User: The target is phosphoglucosamine mutase from Actinomycetes: MTVLPQELINVSVADKHAVAQAVSVKQAVADAEAELGERGRVLLRPSGTEQLVRVMVEATTLEAARGTAQRIADIVAKPLS

The starting antibody Fv, numbered sequentially along each chain, is: VH: QVQLQQSGPRLVRPSQTLSLTCAISGDSVSNSSVAWSWIRQSPSRGLEWLGRTLYFGQWQNDYAVSVKSRITVNPDTSRNQFTLQLNSVTPEDTALYYCARASIKGGILLGLPFDYWGQGTLVTVSS VL: QSALTQPASVSGSPGQSITISCTGTSSDIGGIGLVNWYQQHPDKAPKVLLYEDSKRPSGVSSRFSGSKSGNTASLTISGLQAEDQADYHCSSDFEKDEVVFGGGTKLTVL

Co-folded model of the target and the binder:
Amino acid sequence: MTVLPQELINVSVADKHAVAQAVSVKQAVADAEAELGERGRVLLRPSGTEQLVRVMVEATTLEAARGTAQRIADIVAKPLS
Amino acid sequence: QVQLQQSGPRLVRPSQTLSLTCAISGDSVSNSSVAWSWIRQSPSRGLEWLGRTLYFGQWQNDYAVSVKSRITVNPDTSRNQFTLQLNSVTPEDTALYYCARASIKGGILLGLPFDYWGQGTLVTVSS
Amino acid sequence: QSALTQPASVSGSPGQSITISCTGTSSDIGGIGLVNWYQQHPDKAPKVLLYEDSKRPSGVSSRFSGSKSGNTASLTISGLQAEDQADYHCSSDFEKDEVVFGGGTKLTVL
């Protein structure tokens, strides 16, 4: 199986649960998947043990995965409800 | 149509390893929009989530604390299936075992409904 | 591992409404846990009734409704029918990447 390029950024947050539910974060994920197209995927994963959220992006190029992951990570760090 | 077909032994001796297989049709075990779980059911404990595997760039596994030291869930992309291994079984592991698929709603690994289930495999652990 | 608490059984007559509770803690239902509800008829696998606390999948009757307050989720079945006789299970996310189920509730339609 061919592994598509991916990027993972851990984002430290004050409240990982509030971030995972924030409207701005949900919108950012939706926008990113629309921009990346059919082969792009975004996964937000609250950490089980730490106050952080893992931002994971899979895309057809590593550059797209990195750019999208960083854009989402910036929003996750400072959510607008 | 997504279908999950289970196979594996129905009788396992105490201290041995319980191994079950869940074959997938109509979907891929490496589908990044879903997660693949094992769930068991017994009269005394009801439904009990054991663990899952999911693919997102790499395979990720999560296990229930109660079985974490004994469980492995393995995907097999060449056969489009995933397996359960539960080591060192005791009679308390006797249960009806299900495999199940869960959809990852909105890209967030939270609140995943189990939308497709295998037919179930009753496993008895006894001498 | 935490289990969610459900009544072992409930009963009702056709046409009545019944409510099944599912109580957890701040580590699951009271925290980030989204509650799913499943219906299970004898000798069958569970079927999703509700997800994300109160959302209904396509094909599920509007007689089934869900709510959540504090640490308790509730499934309400209105206009009870004979085919509603089944086991009902709740589930929630638990804080460390786990899923926990309630003990199950047997609904008897009298």

Model: All structures and binding changes here are computed predictions, not measurements.

User: Consider heavy-chain S33D/I108F. Does it raise, lower, or preserve binding?

Model: It lowers predicted binding. Heavy-chain Asp33 turns a hydrogen bond with target Arg41 into a salt bridge. Heavy-chain Phe108 keeps target Leu44 but leaves Lys26 for Ala20, Val25 and Pro46, while light-chain Asp97 loses its hydrogen bond to target Gly48. Either substitution could be responsible.

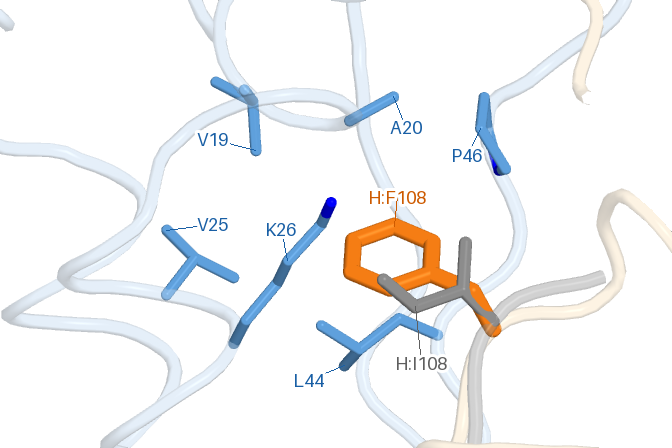
Heavy-chain I108F near target Ala20, Leu44 and Pro46, with the old side chain gray, the new orange and the target blue. Throughout, dashed lines are the polar contacts of just the one model drawn; the text goes by what most predictions agree on, which may be fewer bonds.

User: True or false: heavy-chain Y55E/G106R would cost the antibody some binding.

Model: True, the predicted loss is large. Originally, Tyr55 makes no steady contact and Gly106 only grazes target Val29. The mutant cannot be placed reliably on the target, so contacts cannot explain the loss.

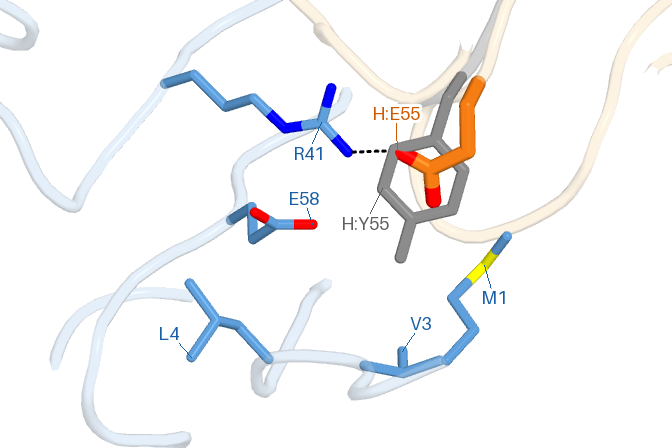
Heavy-chain Y55E with target Met1, Arg41 and Glu58.

User: Does heavy-chain F56Y improve recognition of the target?

Model: No, predicted recognition worsens. Phe56 lies against the target strands, spanning Arg41 to Leu43 and Met56 to Glu58. The mutant's placement is uncertain, but that patch may have no room or partner for an added hydroxyl.

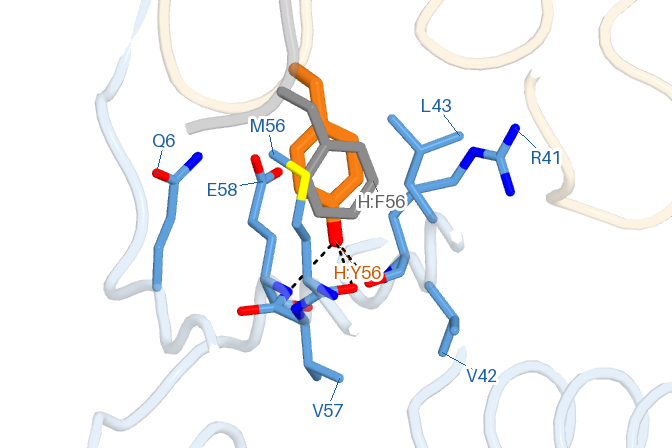
Heavy-chain F56Y with target Arg41, Leu43, Met56 and Glu58.

User: Does heavy-chain S33R/light-chain D97N bind less or more avidly than the running best?

Model: More avidly, by prediction, and it becomes the running best. Heavy-chain Arg33 rests against target Arg41 despite their like charges, replacing serine's hydrogen bond. Light-chain Asn97 gives up a salt bridge to target Arg45 and a hydrogen bond to Gly48, and only brushes that stretch. These contacts do not explain the gain, and neither substitution is tested alone.

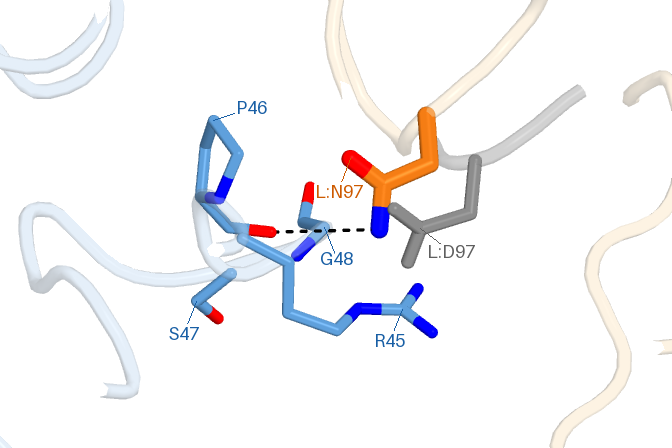
Light-chain D97N beside target Arg45 through Gly48.

User: Consider light-chain G33N. Does binding rise, fall, or hold?

Model: Modelled binding rises, and the substitution is carried forward. Glycine hardly reaches target Gln21, whereas asparagine hydrogen-bonds to it and contacts His17, suggesting that an amide suits this polar helix surface. Heavy-chain Ile108 also gains target Val29 and light-chain Glu95 pairs with target Lys16, although light-chain Ile32 loses its helix contacts.

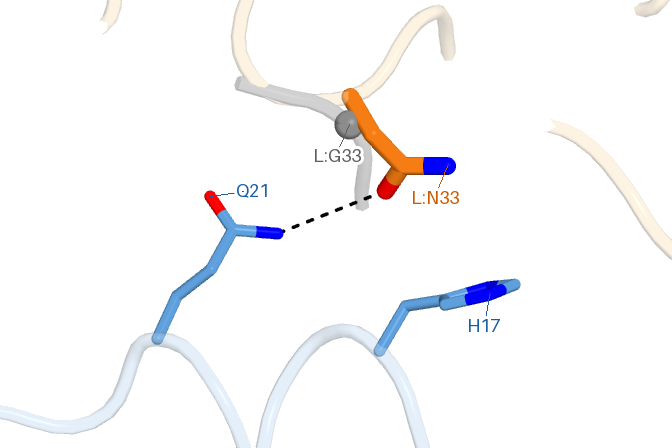
Light-chain G33N with target His17 and Gln21.

User: True or false: light-chain N97L would sacrifice some binding.

Model: True, binding is predicted to drop. Leucine presses against target Pro46, Ser47 and Gly48, which asparagine only skims. It may cover polar loop groups without offering them a hydrogen bond.

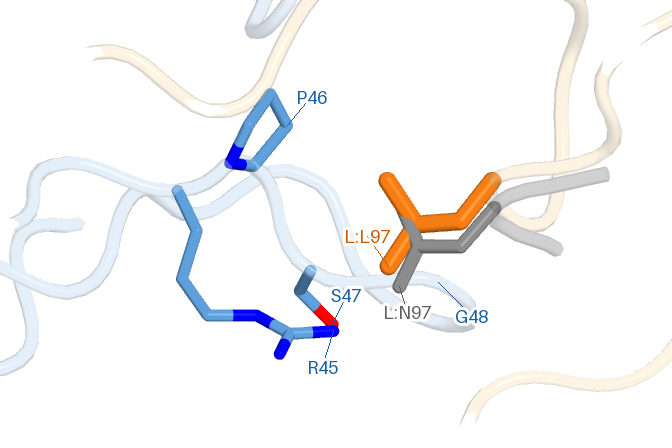
Light-chain N97L beside target Pro46, Ser47 and Gly48.

User: Does heavy-chain S32H/Y55L confer better recognition?

Model: No, computed recognition worsens. Heavy-chain His32 meets target Arg41 more fully than serine does, while Leu55, like tyrosine, stays peripheral. Light-chain Asn33 switches its hydrogen bond from target Gln21 to His17. No single cause stands out.

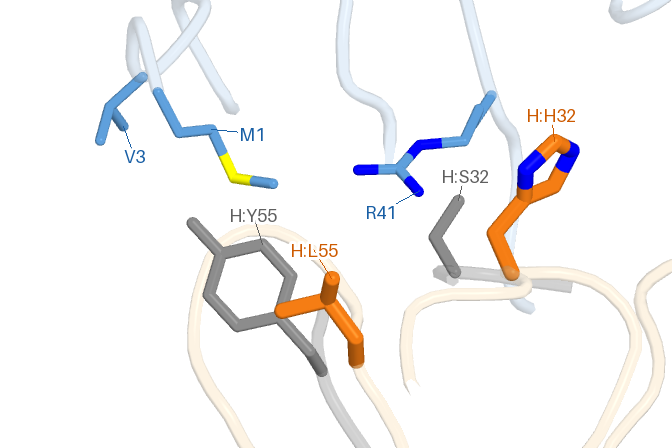
Heavy-chain S32H/Y55L with target Met1, Val3 and Arg41.

User: Is the heavy-chain I108Y mutant less or more avid than the running best?

Model: Far less avid, in the prediction. Isoleucine nestles among target Ala20, Lys26, Val29 and Leu44. Tyrosine keeps the last two and hydrogen-bonds to the Ala20 backbone, but heavy-chain Leu109 loses its backbone bond to target Leu44, and heavy-chain Phe56 and Ile104 lose some strand packing. The larger ring probably pushes the loop away from the strand.

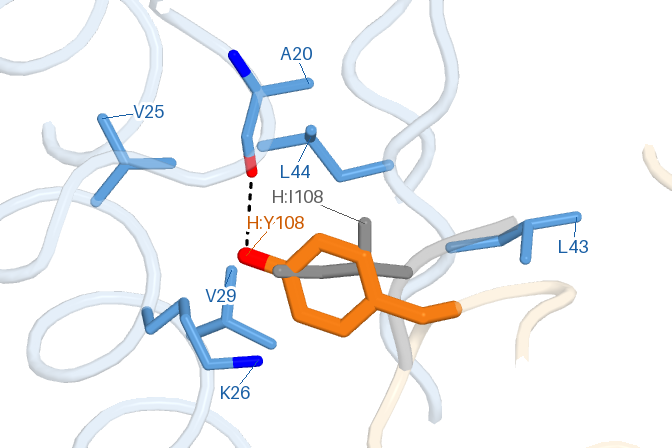
Heavy-chain I108Y among target Ala20, Lys26, Val29 and Leu44.

User: Consider light-chain D53V. Does it raise, lower, or preserve binding?

Model: It raises predicted binding and joins the running best. Neither side chain touches the target steadily, so the effect is presumably indirect. Light-chain Ile32 regains target His17, while light-chain Asn33 leaves that histidine and now bonds to target Gln21 through its own backbone.

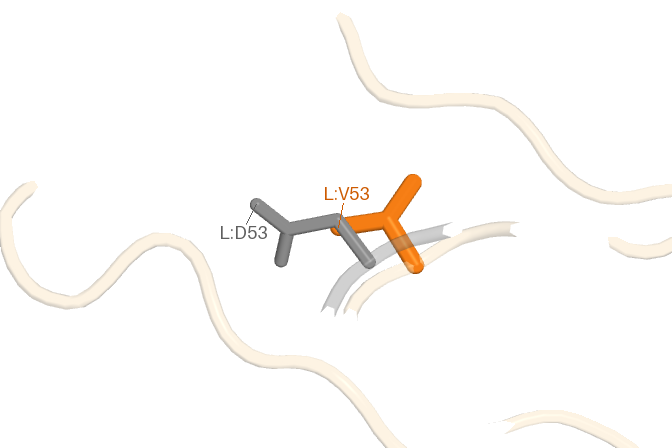
Light-chain D53V, with no target residue close enough to draw.

User: True or false: heavy-chain R52L would weaken binding.

Model: True, modelled binding weakens. Arg52 sits near target Arg45, so removing its charge might seem helpful. However, leucine makes no steady contact, and the salt bridge from light-chain Glu95 to target Lys16 disappears, though new hydrogen bonds form elsewhere.

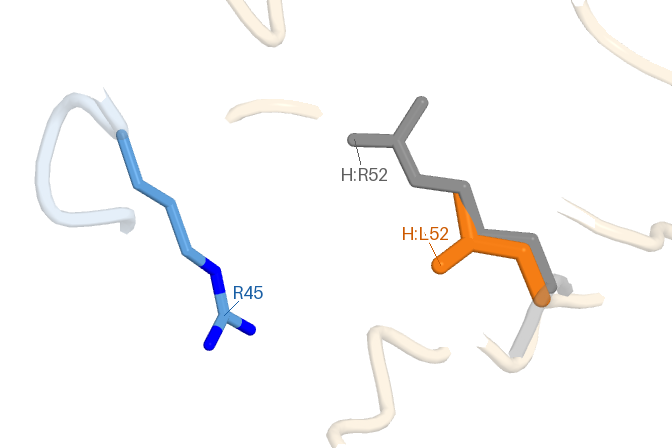
Heavy-chain R52L with target Arg45.

User: Does heavy-chain G107F/I108N improve recognition?

Model: No, predicted recognition is far worse. Heavy-chain Phe107 takes over target Lys26 and Val29 from Ile108, and Asn108 scarcely reaches target Leu44. The antibody shifts, and heavy-chain positions 107 and 109 both lose their backbone hydrogen bonds to that leucine. New side-chain packing apparently cannot replace this pairing, though the two substitutions' effects cannot be separated.

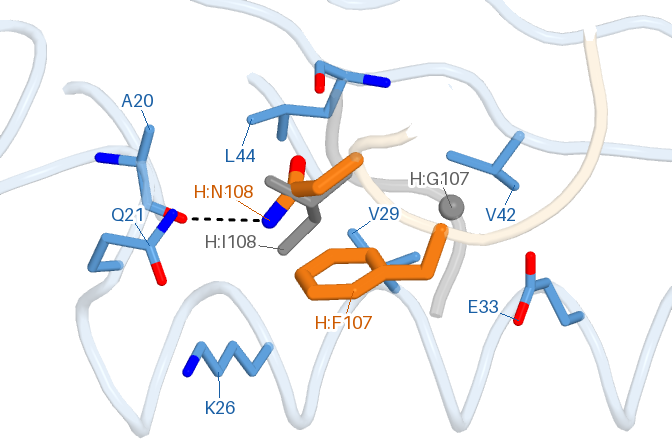
Heavy-chain G107F/I108N with target Lys26, Val29 and Leu44.

User: Does heavy-chain Q60I/light-chain I32Y bind less or more avidly than the running best?

Model: Less avidly, as modelled. Heavy-chain Ile60 still contacts target Arg45 and Met56 but cannot make glutamine's hydrogen bond to the arginine. Light-chain Tyr32 keeps target His17, reaches Ala18 and hydrogen-bonds to Asp15, while the salt bridge to target Lys16 goes. The lost polar contacts may outweigh the additions.

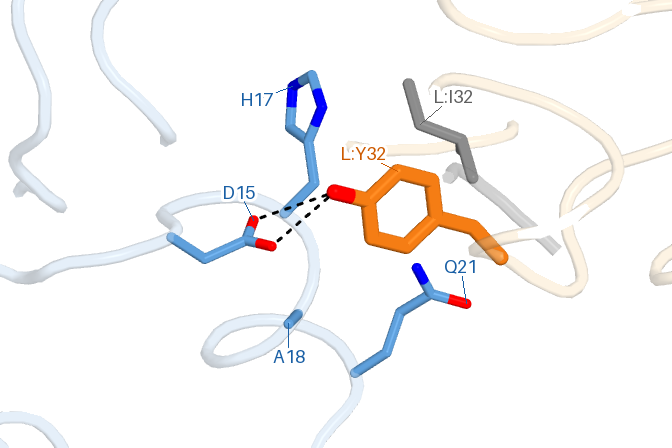
Light-chain I32Y with target Asp15, His17 and Ala18.

User: Consider heavy-chain L109I. Does binding rise, fall, or hold?

Model: Predicted binding falls. Isoleucine retains the backbone bond to target Leu44 and the packing against Arg45, and adds Leu43, but the target Lys16 salt bridge is lost again. Branching next to the backbone may subtly alter how the loop sits.

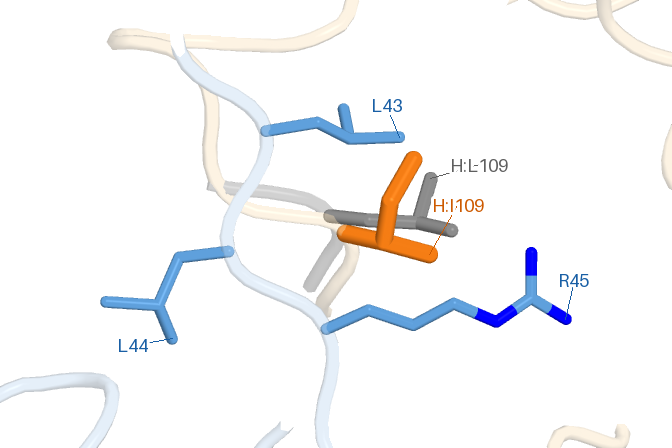
Heavy-chain L109I along target Leu43, Leu44 and Arg45.

User: True or false: heavy-chain R52F would cost some binding.

Model: True, a loss is predicted. Like leucine, phenylalanine removes the charge near target Arg45 and finds no steady contact, and the target Lys16 salt bridge breaks. Both results suggest that arginine helps organize the antibody's binding surface in a way these hydrophobic residues cannot.

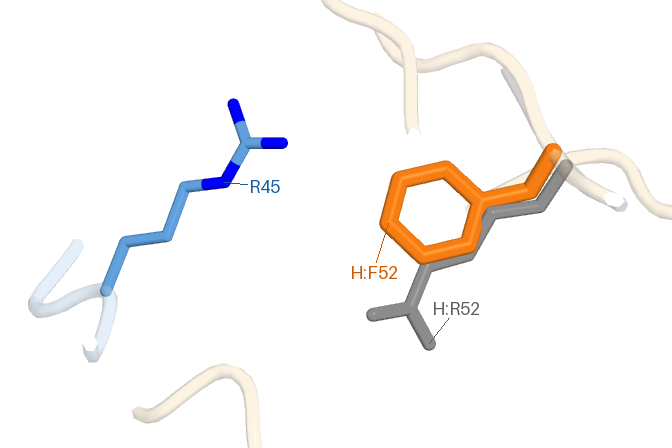
Heavy-chain R52F with target Arg45.

User: Does light-chain I32E confer improved recognition?

Model: No, computed recognition declines. Isoleucine leans on target His17, whereas glutamate merely grazes Gln21. Losing that packing plausibly matters more than the new contact between heavy-chain Leu110 and target Pro46.

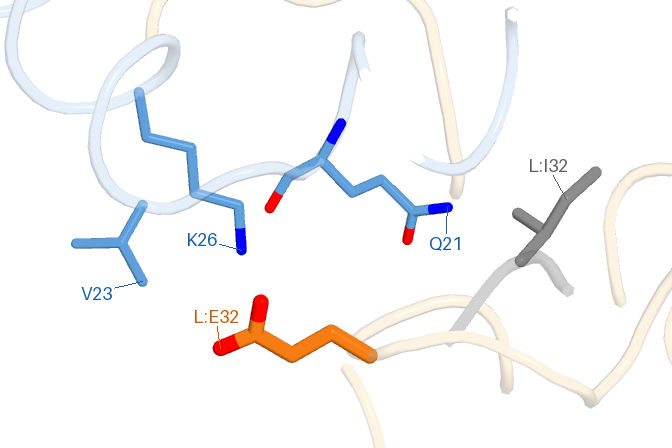
Light-chain I32E with target Gln21, Val23 and Lys26, the old antibody overlaid on the new pose.

User: Is heavy-chain F56L/I108L less or more avid than the running best?

Model: It is predicted to be far less avid. Heavy-chain Leu56 keeps target Arg41, Leu43 and Met56 but loses Val42, Val57 and Glu58. Heavy-chain Leu108 keeps target Leu44 but trades Lys26 and Val29 for Ala20 and Pro46. Both substitutions stay hydrophobic, so shape probably matters at one or both sites.

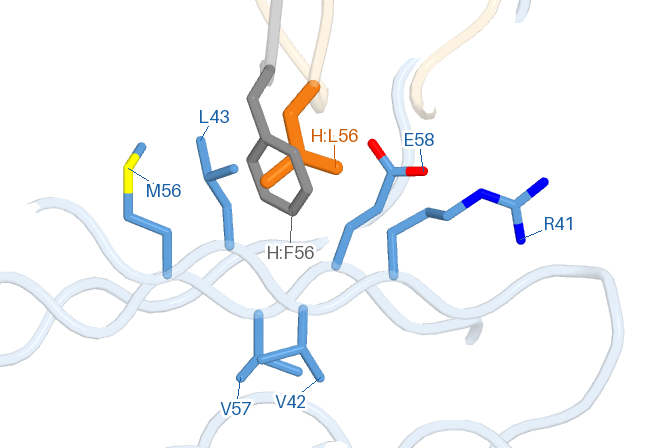
Heavy-chain F56L with target Arg41 to Leu43 and Met56 to Glu58.

User: Which design is best overall?

Model: The mutant combining heavy-chain S33R with light-chain G33N/D53V/D97N, predicted to bind far better than the start: VH: QVQLQQSGPRLVRPSQTLSLTCAISGDSVSNSRVAWSWIRQSPSRGLEWLGRTLYFGQWQNDYAVSVKSRITVNPDTSRNQFTLQLNSVTPEDTALYYCARASIKGGILLGLPFDYWGQGTLVTVSS VL: QSALTQPASVSGSPGQSITISCTGTSSDIGGINLVNWYQQHPDKAPKVLLYEVSKRPSGVSSRFSGSKSGNTASLTISGLQAEDQADYHCSSDFEKNEVVFGGGTKLTVL

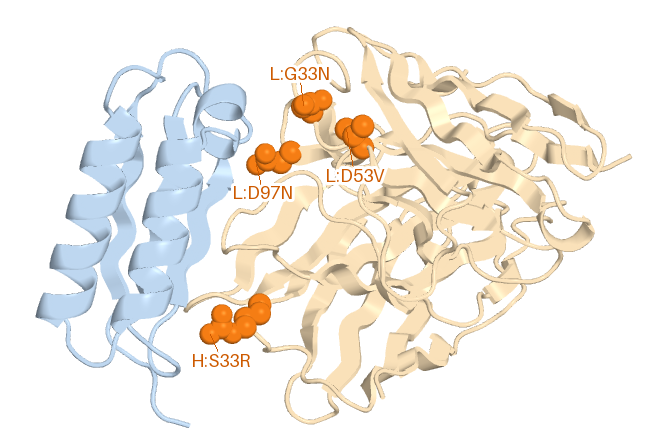
The final complex, with the target pale blue, the antibody pale orange and side chains that differ from the start as orange spheres.

User: What does this target want from a binder?

Model: The predictions favor a heavy-chain loop whose Gly107 and Leu109 pair backbone to backbone with target Leu44, while its Ile108 fits against target Lys26, Val29 and Leu44. They also favor a plain aromatic ring, heavy-chain Phe56, across the target strands. Around target Arg45, the best design keeps polar heavy-chain residues: Gln60 for a hydrogen bond, Asp62 for a salt bridge, and Arg52 despite its charge.

In the light chain, they favor hydrophobic Ile32 at target His17, polar Asn33 near target Gln21, and valine over aspartate at position 53. Light-chain Glu95 pairs with target Lys16, a link that several lower-ranked mutants lose. Heavy-chain Arg33 and light-chain Asn97 are favored as a pair, and in the final model they form a salt bridge with target Glu33 and a hydrogen bond to the target Pro46 backbone, respectively.

The predictions disfavor disturbing the backbone pairing, placing tyrosine at heavy-chain 56 or 108, and making heavy-chain 52 or light-chain 97 hydrophobic. Even a conservative substitution that adds contact, such as heavy-chain L109I, can lower expected binding.